# Substitutions in a minibinder against a bacterial HU domain-containing protein

The target was a bacterial HU domain-containing protein.

Target sequence: MANMLKALNTFRPKIKLAKTAGMKQVVEFIASRTGLNKGQIQMVLAELADTVIFFNKQGQGVKLEGLGTYLPKIDTEGKISVSHRLDRYIKSALNVEGGFTGKIENRKNIGKSKEEFIAMWNEAHPDDPISLN

Starting binder sequence: SFSEEERREKMKQALQAAISAMERARSSSGPGSEEGRRKIARAVLDLSAAILAALTGDAELFERKVRELQ

Here is the predicted structure of the unmutated complex.
Amino acid sequence: MANMLKALNTFRPKIKLAKTAGMKQVVEFIASRTGLNKGQIQMVLAELADTVIFFNKQGQGVKLEGLGTYLPKIDTEGKISVSHRLDRYIKSALNVEGGFTGKIENRKNIGKSKEEFIAMWNEAHPDDPISLN
Amino acid sequence: SFSEEERREKMKQALQAAISAMERARSSSGPGSEEGRRKIARAVLDLSAAILAALTGDAELFERKVRELQ
């Protein structure tokens, strides 16, 4: 028997991810915009990572303006991890009109209710309907 | 707010200033020194603030952060 998670996972809007940009593509993008040497750009990007480590290893959070805040955390076994809180600048830029230009699967379903997703599932899977109790 | 050309030029200026600051920190401090790493980390923080200032049109903050890099 189907459940709500099946309907949601099937019909909710989803970003269709393109291939992830790697370090080489990022460096070339910045170099083409600024005219700066690729090796210098690679150094700056490496120093970003080392800066997060430098502050986090001392128990200090770090805020990289425009990118976000990196905070060290520890679990019950003593393992250190780092959480990241996205800067508002990026979130805003992606949500302005025309800000997102990627592909969205199920775009027509943006704004649909739980009941609408259930109805879509039941229509598509009459032999495996979702029962609401 | 800055034009697209102005933003690009300010980002280049901030990157150049940060790169120079990092190179100065390395040459004036021994390899692996904590003082050098602290100076480089400061340059990274100032760079991120300058970049955001350029992106958001904050001329006063941008100039202050680039000055701190120099």

All structures and binding changes were computational predictions, not measurements.

## E35S and L52V

In the starting binder, E35 had no stable target contact, while L52 lay against target E65 and Y89. In the E35S/L52V variant, predicted recognition of the target was poorer, so the starting design remained the current lead. S35 found no partner, and V52 kept only E65. Valine was probably too short to reach Y89, although neither substitution was tested alone.

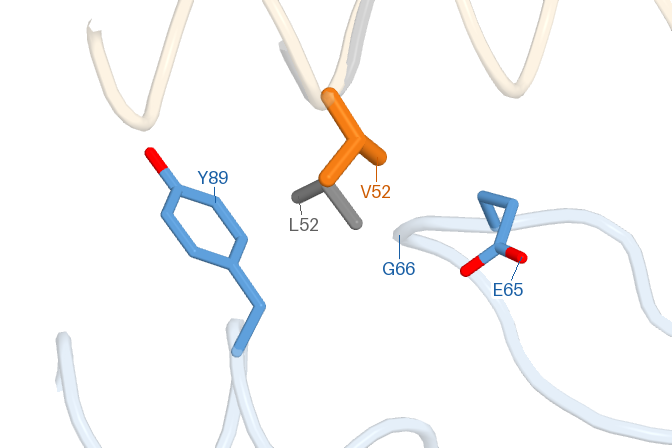
Binder L52V (old side chain gray, new orange) beside target E65, G66 and Y89 (blue). Dashes in these pictures mark polar contacts in a single prediction; only those that persist from model to model count as bonds in the text.

## M22K

Binder M22 rested on target M43 and E47. Modelled in complex, the M22K variant seemed a far weaker binder and was dropped. The lysine formed a salt bridge with E47 and a hydrogen bond to the M43 backbone, but binder I19 and R26 lost M43, and binder V44 lost target L48. The polar gains apparently could not repay the lost packing.

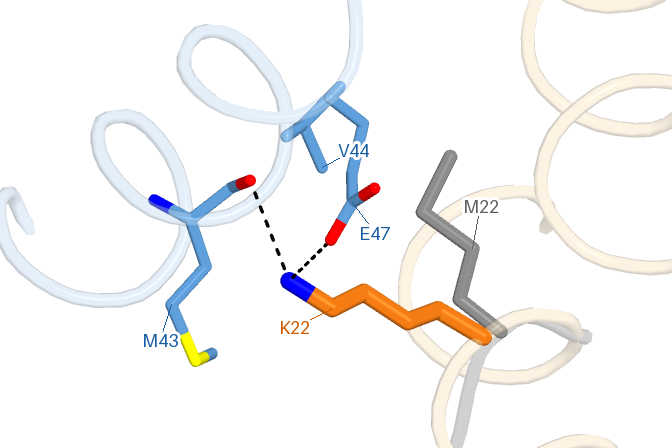
Binder M22K beside target M43, V44 and E47.

## E4V and E34I

Binder E4 had no lasting target contact, and E34 only grazed target F54. Placed in the current lead, E4V and E34I shifted predicted binding unfavorably and were discarded. V4 stayed free while I34 settled against F54, so the contacts did not explain the decline.

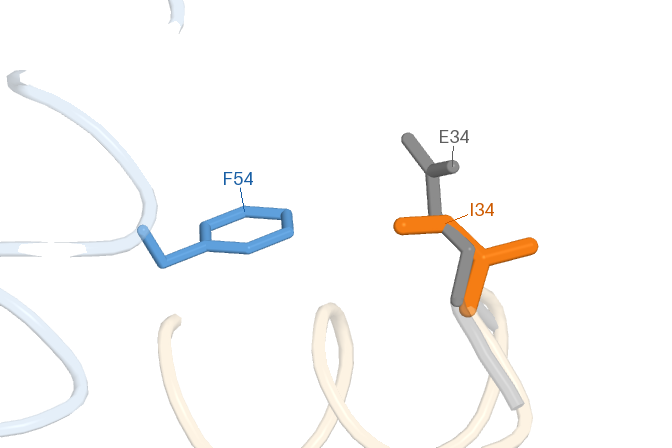
Binder E34I beside target F54.

## L15M

Binder L15 sat against target L36. In the L15M variant, computed recognition roughly equalled that of the current lead, which was retained. Methionine kept L36 and also reached target V44, suggesting that either hydrophobic side chain suited this patch.

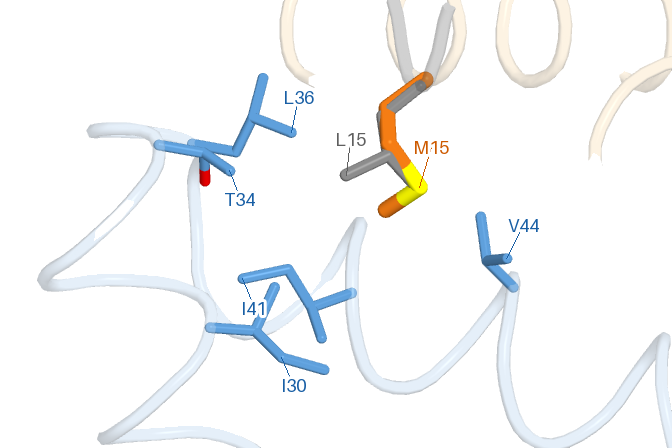
Binder L15M among target I30, T34, L36, I41 and V44.

## R26G and T56V

Binder R26 covered target M43 and formed a salt bridge with E47, while binder T56 touched target Y89. The modelled R26G/T56V variant appeared to bind far more weakly and was set aside. Neither new residue held a target contact. Lost packing at both sites, perhaps compounded by glycine's poor helix propensity, was a plausible cause.

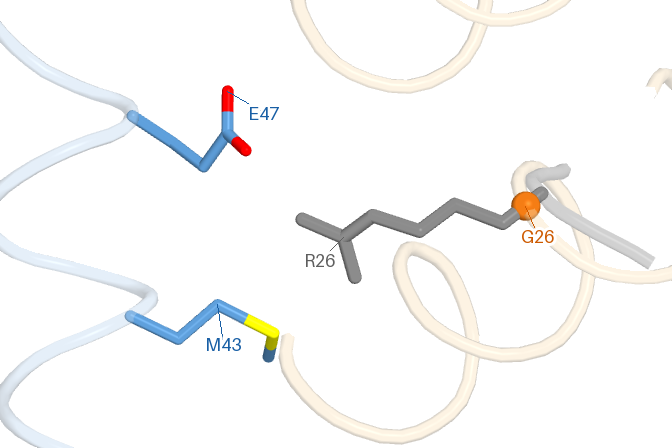
Binder R26G beside target M43 and E47.

## M11I and L52H

Binder M11 brushed target R33, and L52 contacted target E65 and Y89. Together, M11I and L52H left predicted binding about where it was and were not adopted. I11 skimmed target T34, while H52 kept both partners and added target G66. Binder M22 gained target V44, and binder S48 lost its packing against E65. Histidine may have stood in for leucine by still reaching Y89.

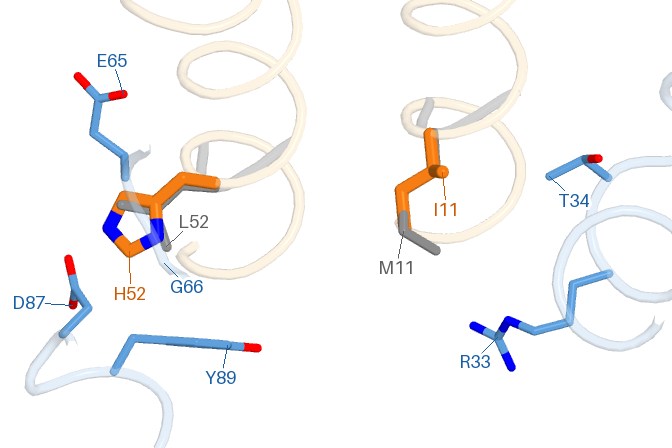
Binder L52H and M11I with target R33, T34, E65, G66 and Y89.

## R26F

Binder R26 spanned target M43 and E47. In the R26F variant, predicted recognition was about level with the current lead, which stayed in place. Phenylalanine kept M43 without the salt bridge; binder M22 gained target V44, and binder A41 lost target T51. Covering M43 therefore seemed more important here than pairing charges.

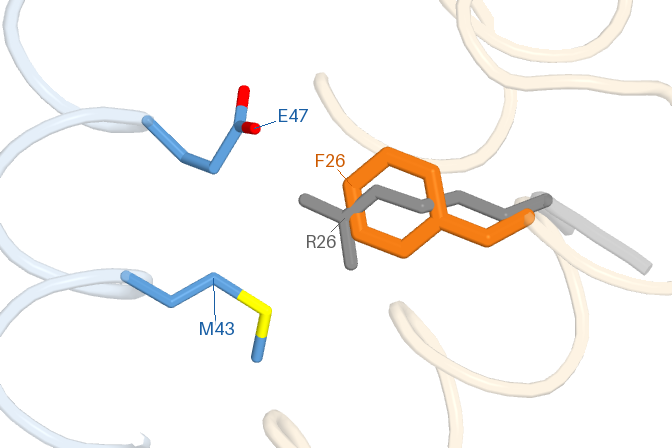
Binder R26F beside target M43 and E47.

## S48H

Binder S48 nestled against target L64 and E65, hydrogen bonding to the E65 backbone. The S48H variant was modelled as a far weaker binder and was rejected. Its position on the target could not be predicted reliably, leaving the new contacts unknown. A ring was probably too bulky for so close an approach to the backbone.

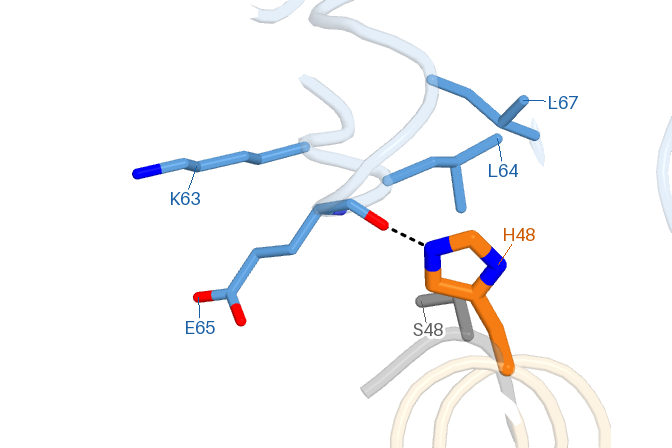
Binder S48H near target K63, L64, E65 and L67.

## E4K and E34Q

Binder E4 lacked a consistent partner, and E34 lay at the edge of target F54. Introducing E4K and E34Q moved computed binding unfavorably, and neither was kept. The contacts were essentially unchanged and offered no explanation. As with E4V/E34I, the binder had lost negative charge, which may have reduced attraction to basic target residues.

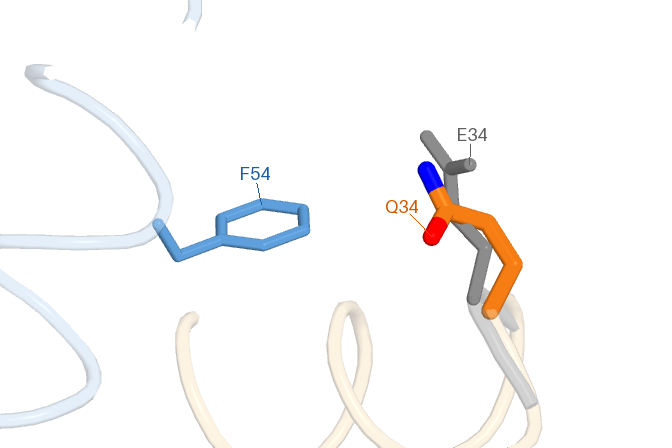
Binder E34Q beside target F54.

## E23L

Binder E23 made only glancing contact with target Q40. With E23L, expected recognition about matched that of the current lead, so glutamate stayed. Leucine leaned on target M43, and binder M22 gained target V44, but this extra packing seemingly added little.

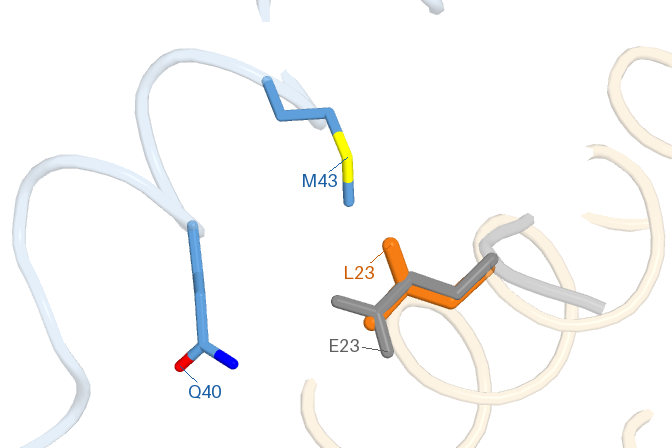
Binder E23L beside target Q40 and M43.

## R37Y

Binder R37 lay against target F54. In the modelled complex, the R37Y variant looked a much weaker binder and was abandoned. Tyrosine also touched F54, so contacts alone did not account for the drop. Arginine's flexibility, or its positive charge near acidic target residues, may have mattered.

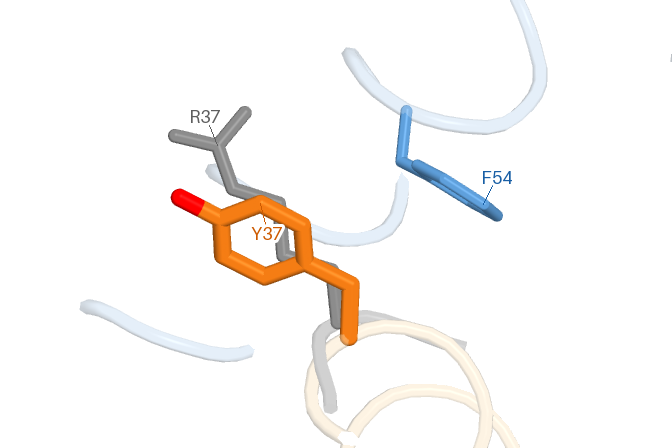
Binder R37Y beside target F54.

## K12S and A41T

Binder K12 touched target T34 and L36, while A41 sat among target T51, F54 and F55. Adding K12S and A41T to the current lead shifted predicted binding sharply for the worse, and both were dropped. No dependable bound arrangement emerged. Branched threonine may have crowded its site, or serine may have given up lysine's packing; the effects could not be separated.

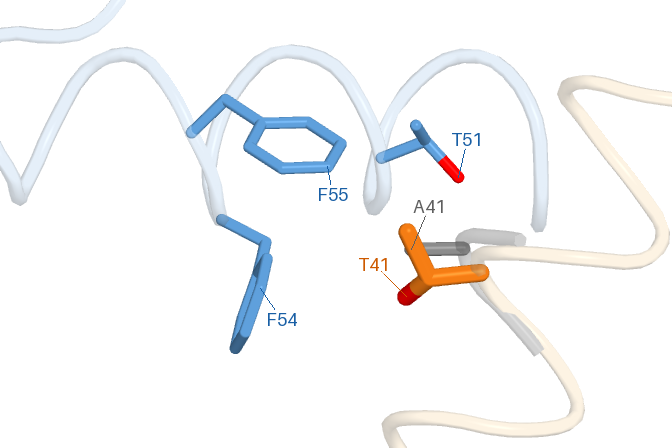
Binder A41T among target T51, F54 and F55.

## A41F and L45E

Binder A41 and L45 shared target F55, with A41 also meeting target T51 and F54. In the A41F/L45E variant, predicted recognition was far poorer, and the current lead stood. The complex was too uncertain to assign contacts. Added bulk at position 41, a charge against a hydrophobic surface at 45, or both could have been responsible.

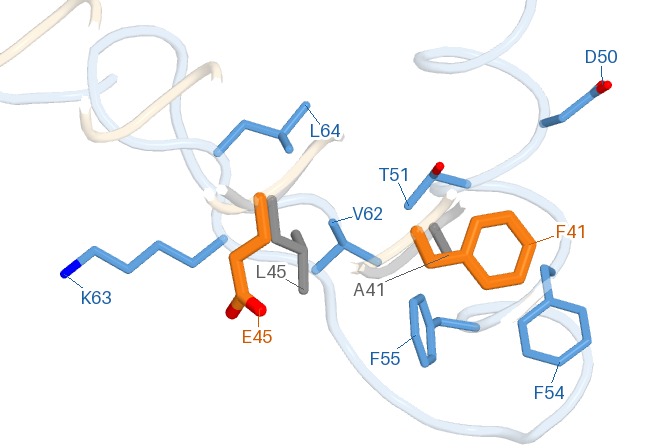
Binder A41F and L45E near target T51, F54, F55, V62 and L64.

## A41Y

The methyl group of binder A41 faced target T51, F54 and F55. Modelled with the target, the A41Y variant seemed a weaker binder and was not retained. Tyrosine kept those partners and added target D50, but binder R37 lost F54. The ring apparently fitted only at its neighbor's expense, consistent with a preference for a small residue.

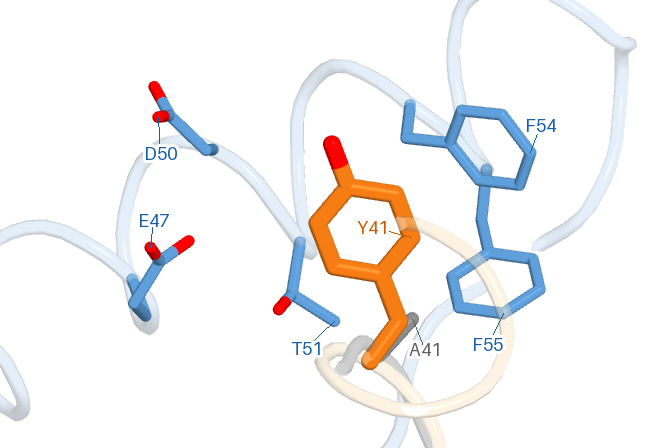
Binder A41Y among target E47, D50, T51, F54 and F55.

## M22I

Binder M22 contacted target M43 and E47. M22I shifted predicted binding favorably, and this variant became the current lead. Isoleucine kept both partners and added target V44, while binder E23 gained a hydrogen bond to target Q40 and packing against M43. Position 22 had also reached V44 in variants that brought no improvement, so the benefit more likely came from a compact hydrophobic side chain helping the whole patch fit.

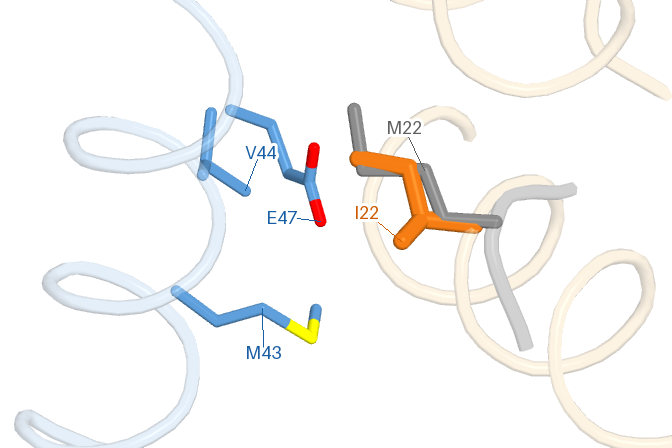
Binder M22I beside target M43, V44 and E47.

## L45I and L55E

In the current lead, now carrying M22I, L45 touched target F55 and L55 touched target Y89. In the L45I/L55E variant, predicted recognition improved, and both substitutions were carried forward. I45 kept F55 and added target V62. Binder E55 stayed against Y89, hydrogen bonded to it and formed a salt bridge with target R33. Binder E4 also paired with R33 and binder M11 met target T34, while binder A41 lost target F54. Broader hydrophobic packing and the new polar pairings may both have contributed, since neither substitution was tested alone.

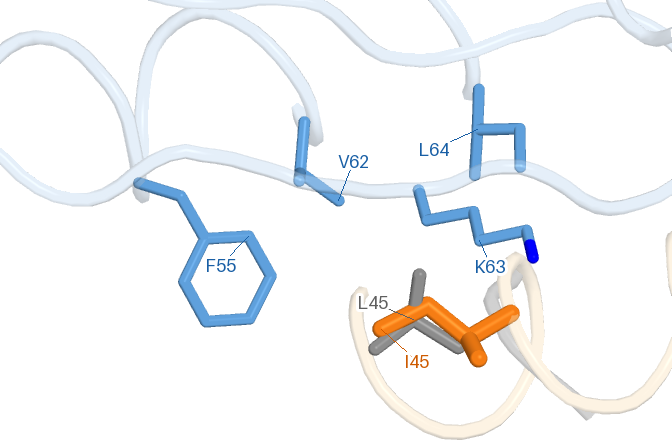
Binder L45I near target F55, V62, K63 and L64.

## M22I, L45I and L55E together

The best design overall combined these substitutions and was predicted to bind far better than the starting binder, with a confidently modelled interface.

Final binder sequence: SFSEEERREKMKQALQAAISAIERARSSSGPGSEEGRRKIARAVIDLSAAILAAETGDAELFERKVRELQ

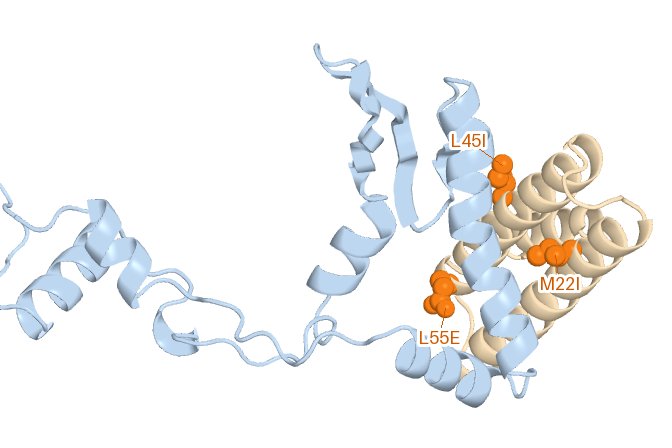
The whole final complex, with the target pale blue, the binder pale orange and the M22I, L45I and L55E side chains as orange spheres.

## What the predictions favored

On the binder's first helix, the predictions favored hydrophobic residues at 15, 19 and 22 against target L36, M43 and V44, with isoleucine preferred at 22. Position 26 accepted arginine or phenylalanine, both large enough to cover M43.

On the second helix, they favored arginine at 37, which in the final model touched target F54, paired with E47 and hydrogen bonded to the D50 backbone. Small residues suited the close approaches: alanine at 41, and serine at 48 by the target E65 backbone. Binder V44 and I45 supplied aliphatic packing across target L48, T51, F55 and V62. Around target Y89, the favored combination was a residue long enough to reach it from 52, threonine at 56, and glutamate at 55, which joined binder E4 in pairing with target R33.

The predictions argued against lysine at 22, tyrosine at 37 or 41, and histidine at 48. Less certainly, because these came only in paired substitutions, they disfavored glycine at 26, glutamate at 45, shortening 12 or 52, and removing the glutamates at 4 and 34.